# Designing a minibinder for a YhcH/YjgK/YiaL family protein

The target is a YhcH/YjgK/YiaL family protein from Draconibacterium.

Target sequence: MITDTLKSCFIYFKINTYFKESFDFIKTLNENTPVGSYEIVPGLIAHVMEYETGETFQYGWEAHKKFIDIQYCLRGRERIQWTPLSPKLNPTIEYDSENDRTFFQGPGENTFIDTGKDIFALFFPNDAHAPQLCVENPEFIKKVVVKVPVNS

Starting binder: QMIREPSPEVKRIIREAADYVRKNPEEFRPVGGKAPQIDFGKTKDYKFMVARNEESDTVYVFILSLSGKPAGLKAIDLAKYQ

The predicted pose of the binder on its target:
């Protein structure tokens, strides 16, 4: 898992050939960017979405197999709990290959990432996370998630 | 459904957008750390917005349906554009 300021994103460009393009695109977005999906290049898709943050994430933990997430708030702030995948996490909803997602229940780390104010969060396939948490109080946020193919 | 092969009219607007950014760089400077997205007209089928990352030579043309849903995205490298 990586969390840093958007200004510092260049540090990570050598990890994956799509990272530079993903961050370059994120830097052109603002709170007025329409909700929906954008194909940056073939196979590199960004999703702009809106929702209200809350005190719990009802699905426990989620993780991805085929894509790395780059998550960035365009409006408001989001708290995301993080834990590495471990045998203590039990799949509760089978892997959904259409949405590249598995849900888990179980004990995880007490590690929290507060996105917003130019802070991004990046989750590799081994990074389970519980998103949609409020920092202080529930708020209606807008965020972008870039789905970056894992290098094979 | 996303646009795969833009029409001649859409291609013309994409070229005009790149020219506009080149001629008007100050309009695309961040304001309060936020990159502006500039409305760039419409056709009978689409609306257009243009944005640039000040730190790169890439211009993005956002192609939206008339209802405002994403319909396409075109990246233009200003270093290669005449």
């Amino acid at each position: 898992m990586i969390t840093d300021t958007l200004k510092s994103c260049f540090i990570y460009f050598k990890i994956n050939t799509y990272f530079k393009e993903s961050f370059d695109f994120i830097k052109t977005l603002n709170e007025n960017t329409p909700v929906g999906s954008y194909e940056i290049v073939p196979g590199l898709i960004a999703h702009v979405m809106e929702y209200e943050t809350g005190e719990t994430f009802q699905y426990g933990w989620e993780a991805h197999k085929k894509f790395i997430d780059i998550q960035y708030c365009l409006r408001g702030r989001e708290r995301i709990q993080w834990t590495p995948l471990s045998p203590k996490l039990n799949p509760t909803i089978e892997y959904d290959s259409e949405n590249d997602r598995t849900f888990f229940q179980g004990p995880g780390e007490n590690t929290f990432i507060d996105t917003g104010k130019d802070i991004f969060a990046l989750f590799f396939p081994n990074d389970a996370h519980a998103p949609q948490l409020c920092v202080e109080n529930p708020e209606f946020i807008k965020k972008v998630v870039v789905k970056v193919p894992v290098n094979s | 459904q996303m646009i795969r092969e833009p029409s001649p009219e859409v291609k013309r607007i994409i070229r005009e957008a790149a020219d506009y950014v080149r001629k008007n760089p100050e309009e695309f400077r961040p304001v309060g750390g936020k990159a502006p997205q500039i409305d760039f007209g419409k056709t009978k089928d689409y609306k257009f917005m243009v944005a640039r990352n000040e730190e790169s030579d890439t211009v993005y043309v956002f192609i939206l349906s008339l209802s405002g849903k994403p319909a396409g995205l075109k990246a233009i490298d200003l270093a290669k554009y005449q």

All structures and outcomes here are computational predictions, so each gain, loss or tie in binding is computed rather than measured.

## The binder's outer loops

Round 1. What do M2F, K34R and E55S do to the starting binder, our current lead?

Result: The calculation strongly disfavors them, and they are dropped. Phe2 settles against the target's Ser37, Tyr38 and Glu39, which Met2 only grazed, and Arg34 reaches target Tyr72. Ser55, however, cannot keep Glu55's salt bridge to target Lys27. That loss is a plausible cause, though the edits are not separated.

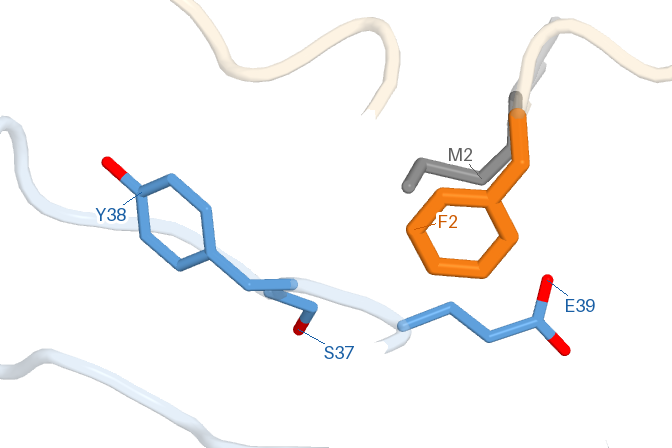
M2F beside target Ser37, Tyr38 and Glu39, with the old side chain gray, the new one orange and target residues blue. Dashes in these pictures mark polar contacts in a single prediction; the text follows the consensus of the predictions, so the two can differ.

Round 2. How do P36A, E55D and L64Q fare?

Result: The set is predicted to be damaging. Asp55 preserves the bridge to target Lys27, and Ala36 gives up only a faint contact. The clearer change is at target Pro34, where Gln64 hardly touches the ring and binder Met49 also loses its packing.

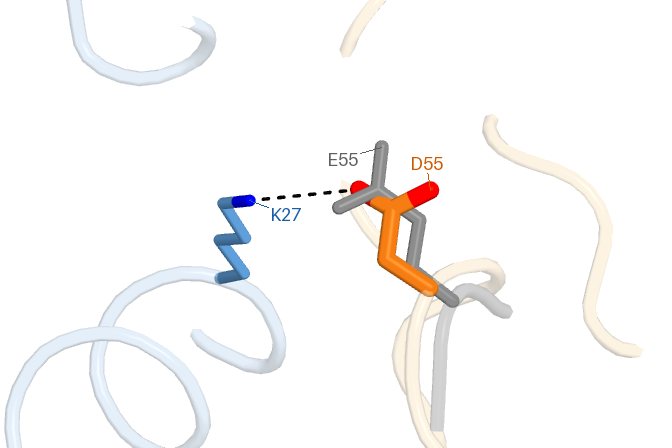
E55D beside target Lys27.

## The sheet and its neighboring loops

Round 3. What happens with M49Q alone?

Result: It is disfavored by the calculation. Met49 rests on target Pro34, whereas the polar Gln49 only brushes it, apparently gaining nothing in exchange.

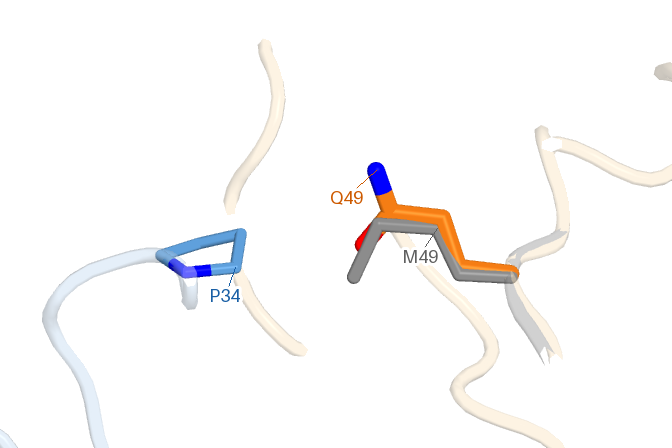
M49Q beside target Pro34.

Round 4. What about M49F, Y60M and L73F?

Result: Predicted damage is severe, and the binder has no reliable placement. In the lead, Met49 covers target Pro34, while Tyr60 and Leu73 both pack against target Phe25. Reshaping all three may spoil the hydrophobic fit.

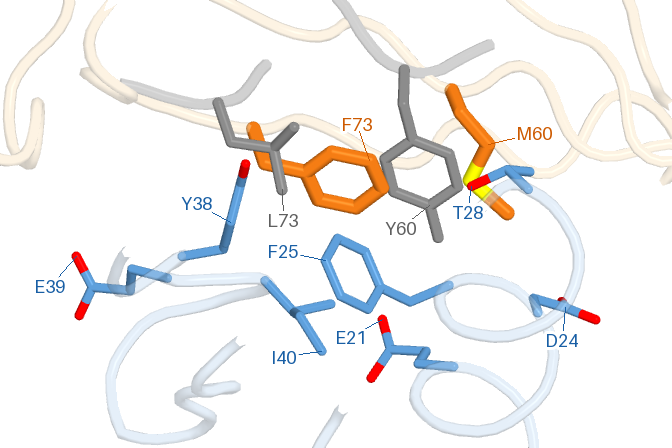
Y60M and L73F with target Glu21, Asp24, Phe25, Thr28, Tyr38, Glu39 and Ile40.

Round 5. How does the binder respond to A35E?

Result: The calculation heavily disfavors this edit and leaves the docking uncertain. Ala35 lies against target Thr28 and makes a backbone hydrogen bond to target Asn30. A carboxylate may be hard to accommodate so close to that surface.

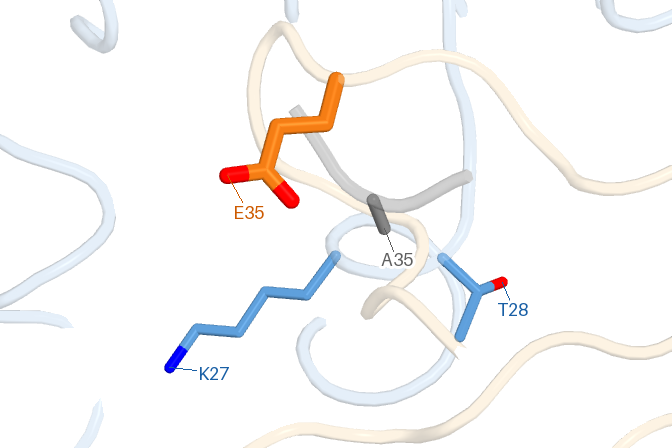
A35E, overlaid on the lead's pose, with target Lys27 and Thr28.

Round 6. What follows from E55F, Y60R and L64P?

Result: They are predicted to be very damaging, and no convincing complex emerges. Phe55 cannot form a salt bridge with target Lys27, Arg60 brings charge where a ring met target Phe25, and Pro64 interrupts a strand. Any of these could contribute.

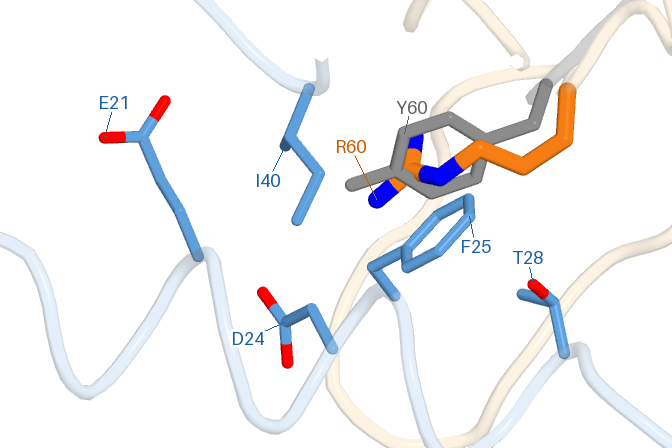
Y60R, overlaid on the lead's pose, with target Glu21, Asp24, Phe25, Thr28 and Ile40.

Round 7. Where do A35G, A51K and E55D take the design?

Result: The calculation comes down hard against them and cannot place the binder with confidence. Both alanines sit by target Thr28. Glycine removes a packing methyl group, and lysine may crowd the site, but neither is tested alone.

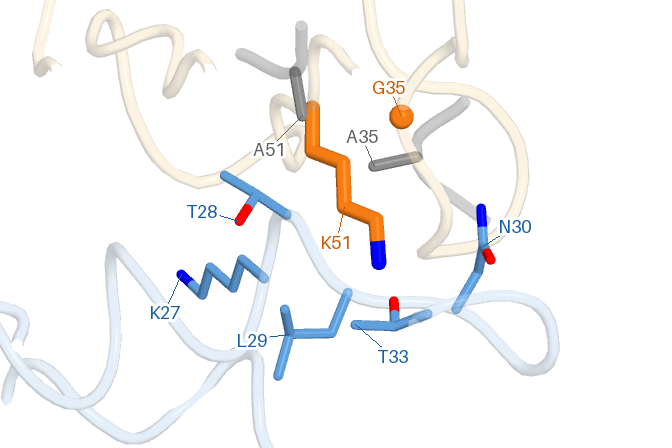
A35G and A51K, overlaid on the lead's pose, with target Lys27, Thr28, Leu29, Asn30 and Thr33.

Round 8. What does L64P do by itself?

Result: It is strongly disfavored, with no dependable binding mode predicted. Leu64 packs on target Pro34 from the binder's third strand. Proline shortens that side chain and lacks the backbone NH used in strand pairing, so it may disturb both contact and sheet. It could alone account for round 6.

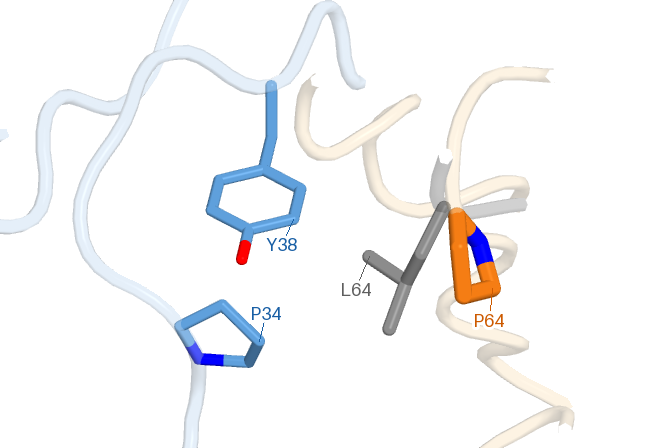
L64P, overlaid on the lead's pose, with target Pro34 and Tyr38.

Round 9. How do A51Q, G68A and L73R compare?

Result: Together they are predicted to be highly damaging, and the binder's position becomes unclear. Ala51 and Gly68 make only glancing contacts, but Leu73 covers target Phe25 and Ile40. A charge on that greasy patch is one likely liability. The starting binder still leads.

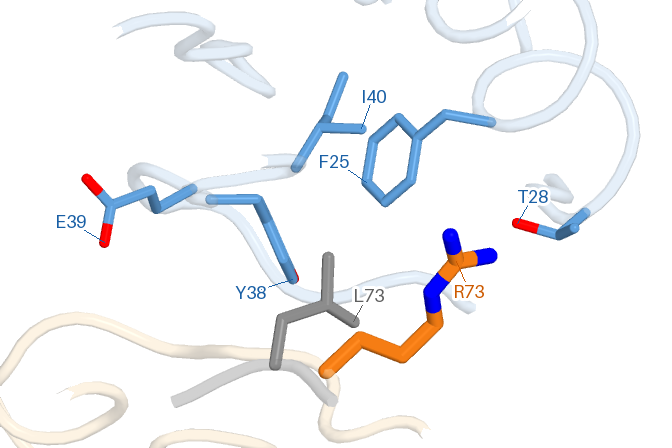
L73R with target Phe25, Thr28, Tyr38, Glu39 and Ile40.

Round 10. What does M49R do?

Result: It is favored by the calculation and becomes the current lead. Where Met49 packed on target Pro34, Arg49 hydrogen-bonds to the backbone of target Asn32. Its length probably lets it reach a carbonyl that Gln49 does not engage. Binder Asn53 also shifts away from target Lys27 and bonds to the backbone of target Asp24.

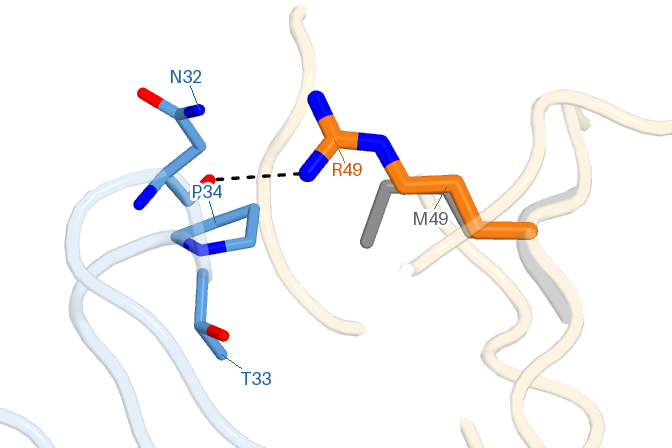
M49R with target Asn32, Thr33 and Pro34.

## Around the target's helix

Round 11. What is the effect of K11R, I14L and A35P?

Result: They are predicted to be tolerated, with no clear gain, so the lead stays. Binder positions 11 and 14 are in a helix and make no lasting target contact. Pro35 keeps the packing on target Thr28 and the backbone bond to Asn30, and also touches Lys27. A compact, nonpolar ring seems to fit here.

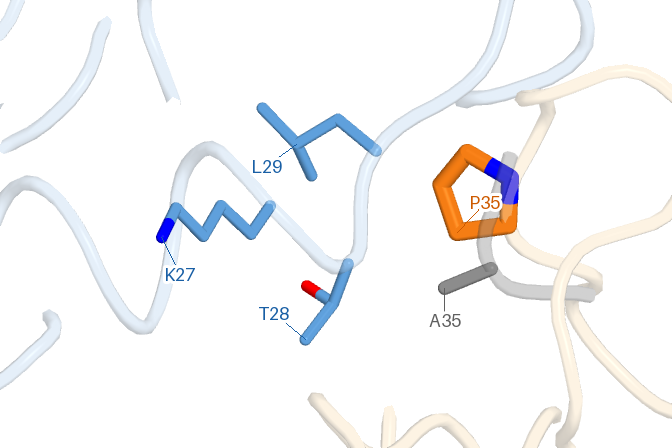
A35P with target Lys27, Thr28 and Leu29.

Round 12. And A35L, E55Q and P70A?

Result: This trio is sharply disfavored by the calculation. Leu35 packs against the target's helix but loses the backbone bond to Asn30. Gln55 reduces the salt bridge with target Lys27 to a hydrogen bond. Ala70 retains target Tyr38 but lets go of Val35 and Gly36. These losses may add up.

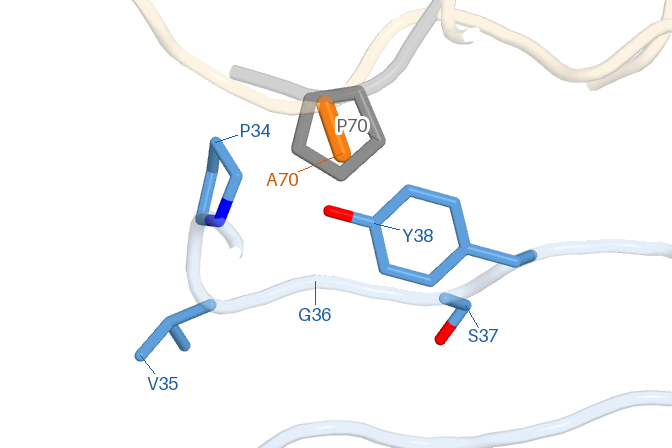
P70A with target Pro34, Val35, Gly36, Ser37 and Tyr38.

Round 13. What comes of Q37A, R52N and N53D?

Result: The predicted damage is large, and the complex is poorly defined. Ala37 cannot make Gln37's hydrogen bonds to target Thr33 and the Thr28 backbone. Asp53 replaces a hydrogen-bond donor with a negative charge beside target Asp24. Both are suspects, more so than the change to the lightly engaged Arg52.

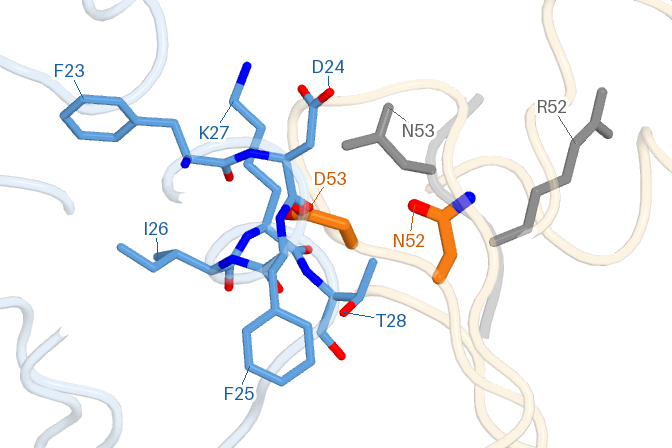
N53D and R52N, overlaid on the lead's pose, with target Phe23 through Thr28.

Round 14. How do A35W, F62Y and L73W perform?

Result: The calculation disfavors them by a wide margin. Tyr62 adds a hydrogen bond to target Thr28, Trp73 still covers target Phe25 and Ile40, and Trp35 spreads along the target's helix. Yet position 35 loses its bond to target Asn30, binder Asn53 leaves Asp24, and the Glu55 bridge to Lys27 breaks. The extra bulk may displace useful polar contacts.

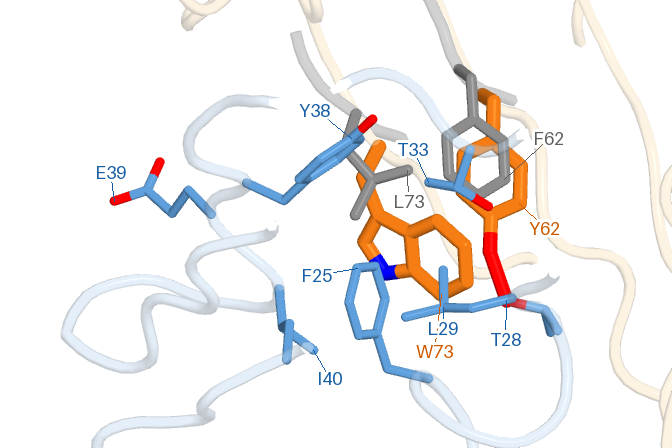
F62Y and L73W with target Phe25, Thr28, Leu29, Thr33, Tyr38, Glu39 and Ile40.

## The target's strands and the flanks of its helix

Round 15. What do M2F, R52Y and T58I bring?

Result: They are predicted to be advantageous, and all three enter the current lead. Phe2 packs on target Ser37, Tyr38, Glu39 and Ile45, while Tyr52 and Ile58 only skim the target. Binder Lys34 now pairs with target Glu31, and binder Ser56 hydrogen-bonds to target Lys20. Phe2 makes the most visible gain, but it also appeared in round 1 and cannot take sole credit.

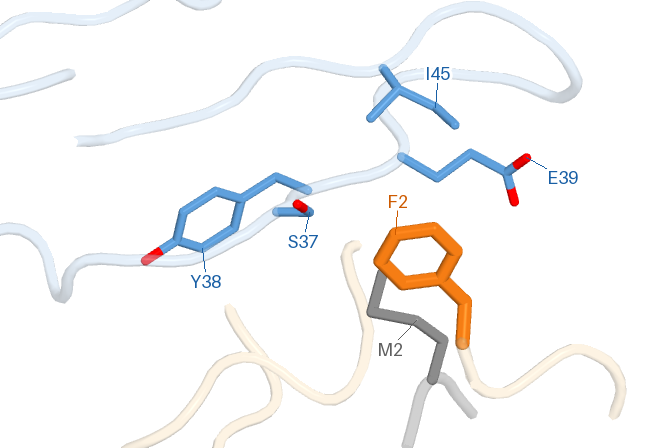
M2F with target Ser37, Tyr38, Glu39 and Ile45.

Round 16. What happens with A51E?

Result: It is predicted to be very damaging, and no trustworthy docking remains. In the lead, Ala51 now packs directly on target Thr28. Glutamate probably lacks both room and water there, consistent with the poor showing of the sets containing Lys51 and Gln51.

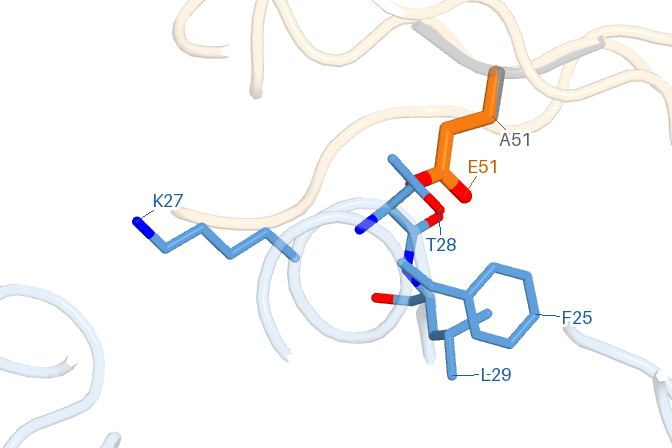
A51E, overlaid on the lead's pose, with target Phe25, Lys27, Thr28 and Leu29.

Round 17. How does K34R fare alone?

Result: The calculation finds it about neutral, and Lys34 stays. Arginine trades the salt bridge with target Glu31 for packing on target Leu74. This points toward E55S as the trouble in round 1, although the surrounding design has since changed.

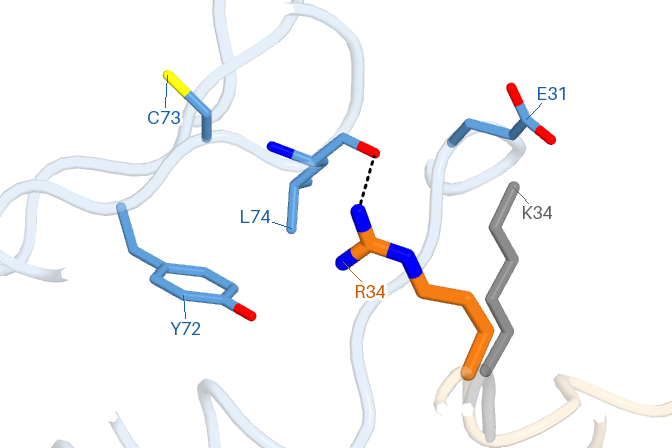
K34R with target Glu31, Tyr72, Cys73 and Leu74.

Round 18. What does Y60F change?

Result: It is predicted to be tolerated without improving the lead, which keeps Tyr60. Phe60 loses the hydrogen bond to the backbone of target Phe25 but still packs on Asp24, Phe25 and Thr28. The ring appears to matter more than the hydroxyl.

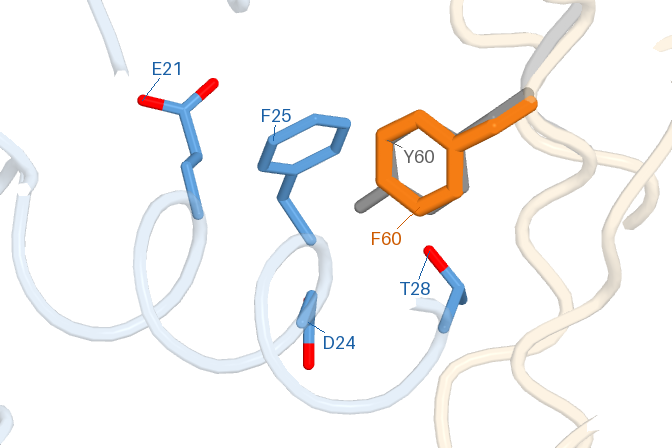
Y60F with target Glu21, Asp24, Phe25 and Thr28.

## The whole interface

The best design comes from round 15 and carries M2F, M49R, R52Y and T58I. The calculation favors it greatly over the start and models its interface with confidence.

Final binder: QFIREPSPEVKRIIREAADYVRKNPEEFRPVGGKAPQIDFGKTKDYKFRVAYNEESDIVYVFILSLSGKPAGLKAIDLAKYQ

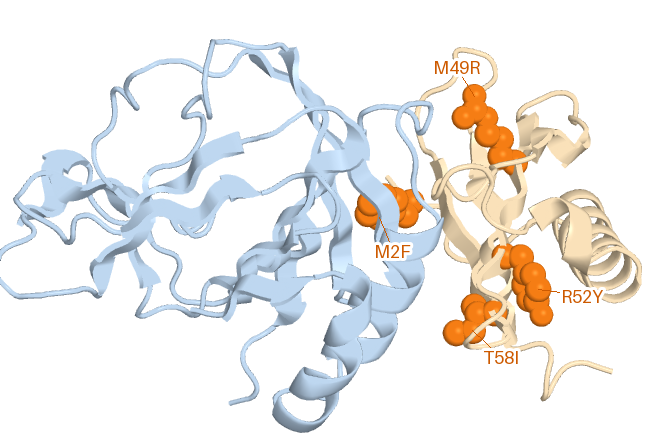
The final complex, with the target pale blue, the binder pale orange and side chains that differ from the start as orange spheres.

The predictions favor a nonpolar center. The binder's Tyr60 (or phenylalanine), Phe62 and Leu73 cover target Phe25 and its neighbors, while Leu64 and Pro70 meet the target's Pro34 to Tyr38 stretch. Phe2 extends the packing toward target Ile45. Against target Thr28, compact residues are preferred: alanine or proline at binder position 35, and alanine at 51.

Around that center, the favored design uses polar side chains. Binder Arg49 reaches the target's Asn32 backbone while resting on Pro34, Gln37 bonds to Thr28 and Thr33, and Asn53 and Ser56 engage Asp24. Binder Glu55 pairs with target Lys27, Arg4 with Glu39, and the more flexible choice, Lys34, with Glu31.

The clearest things to avoid are glutamate at binder position 35 or 51, proline at 64 and glutamine at 49. Combined edits also argue, less directly, against charge at 60 or 73, bulk at 35 and giving up the acid at 55.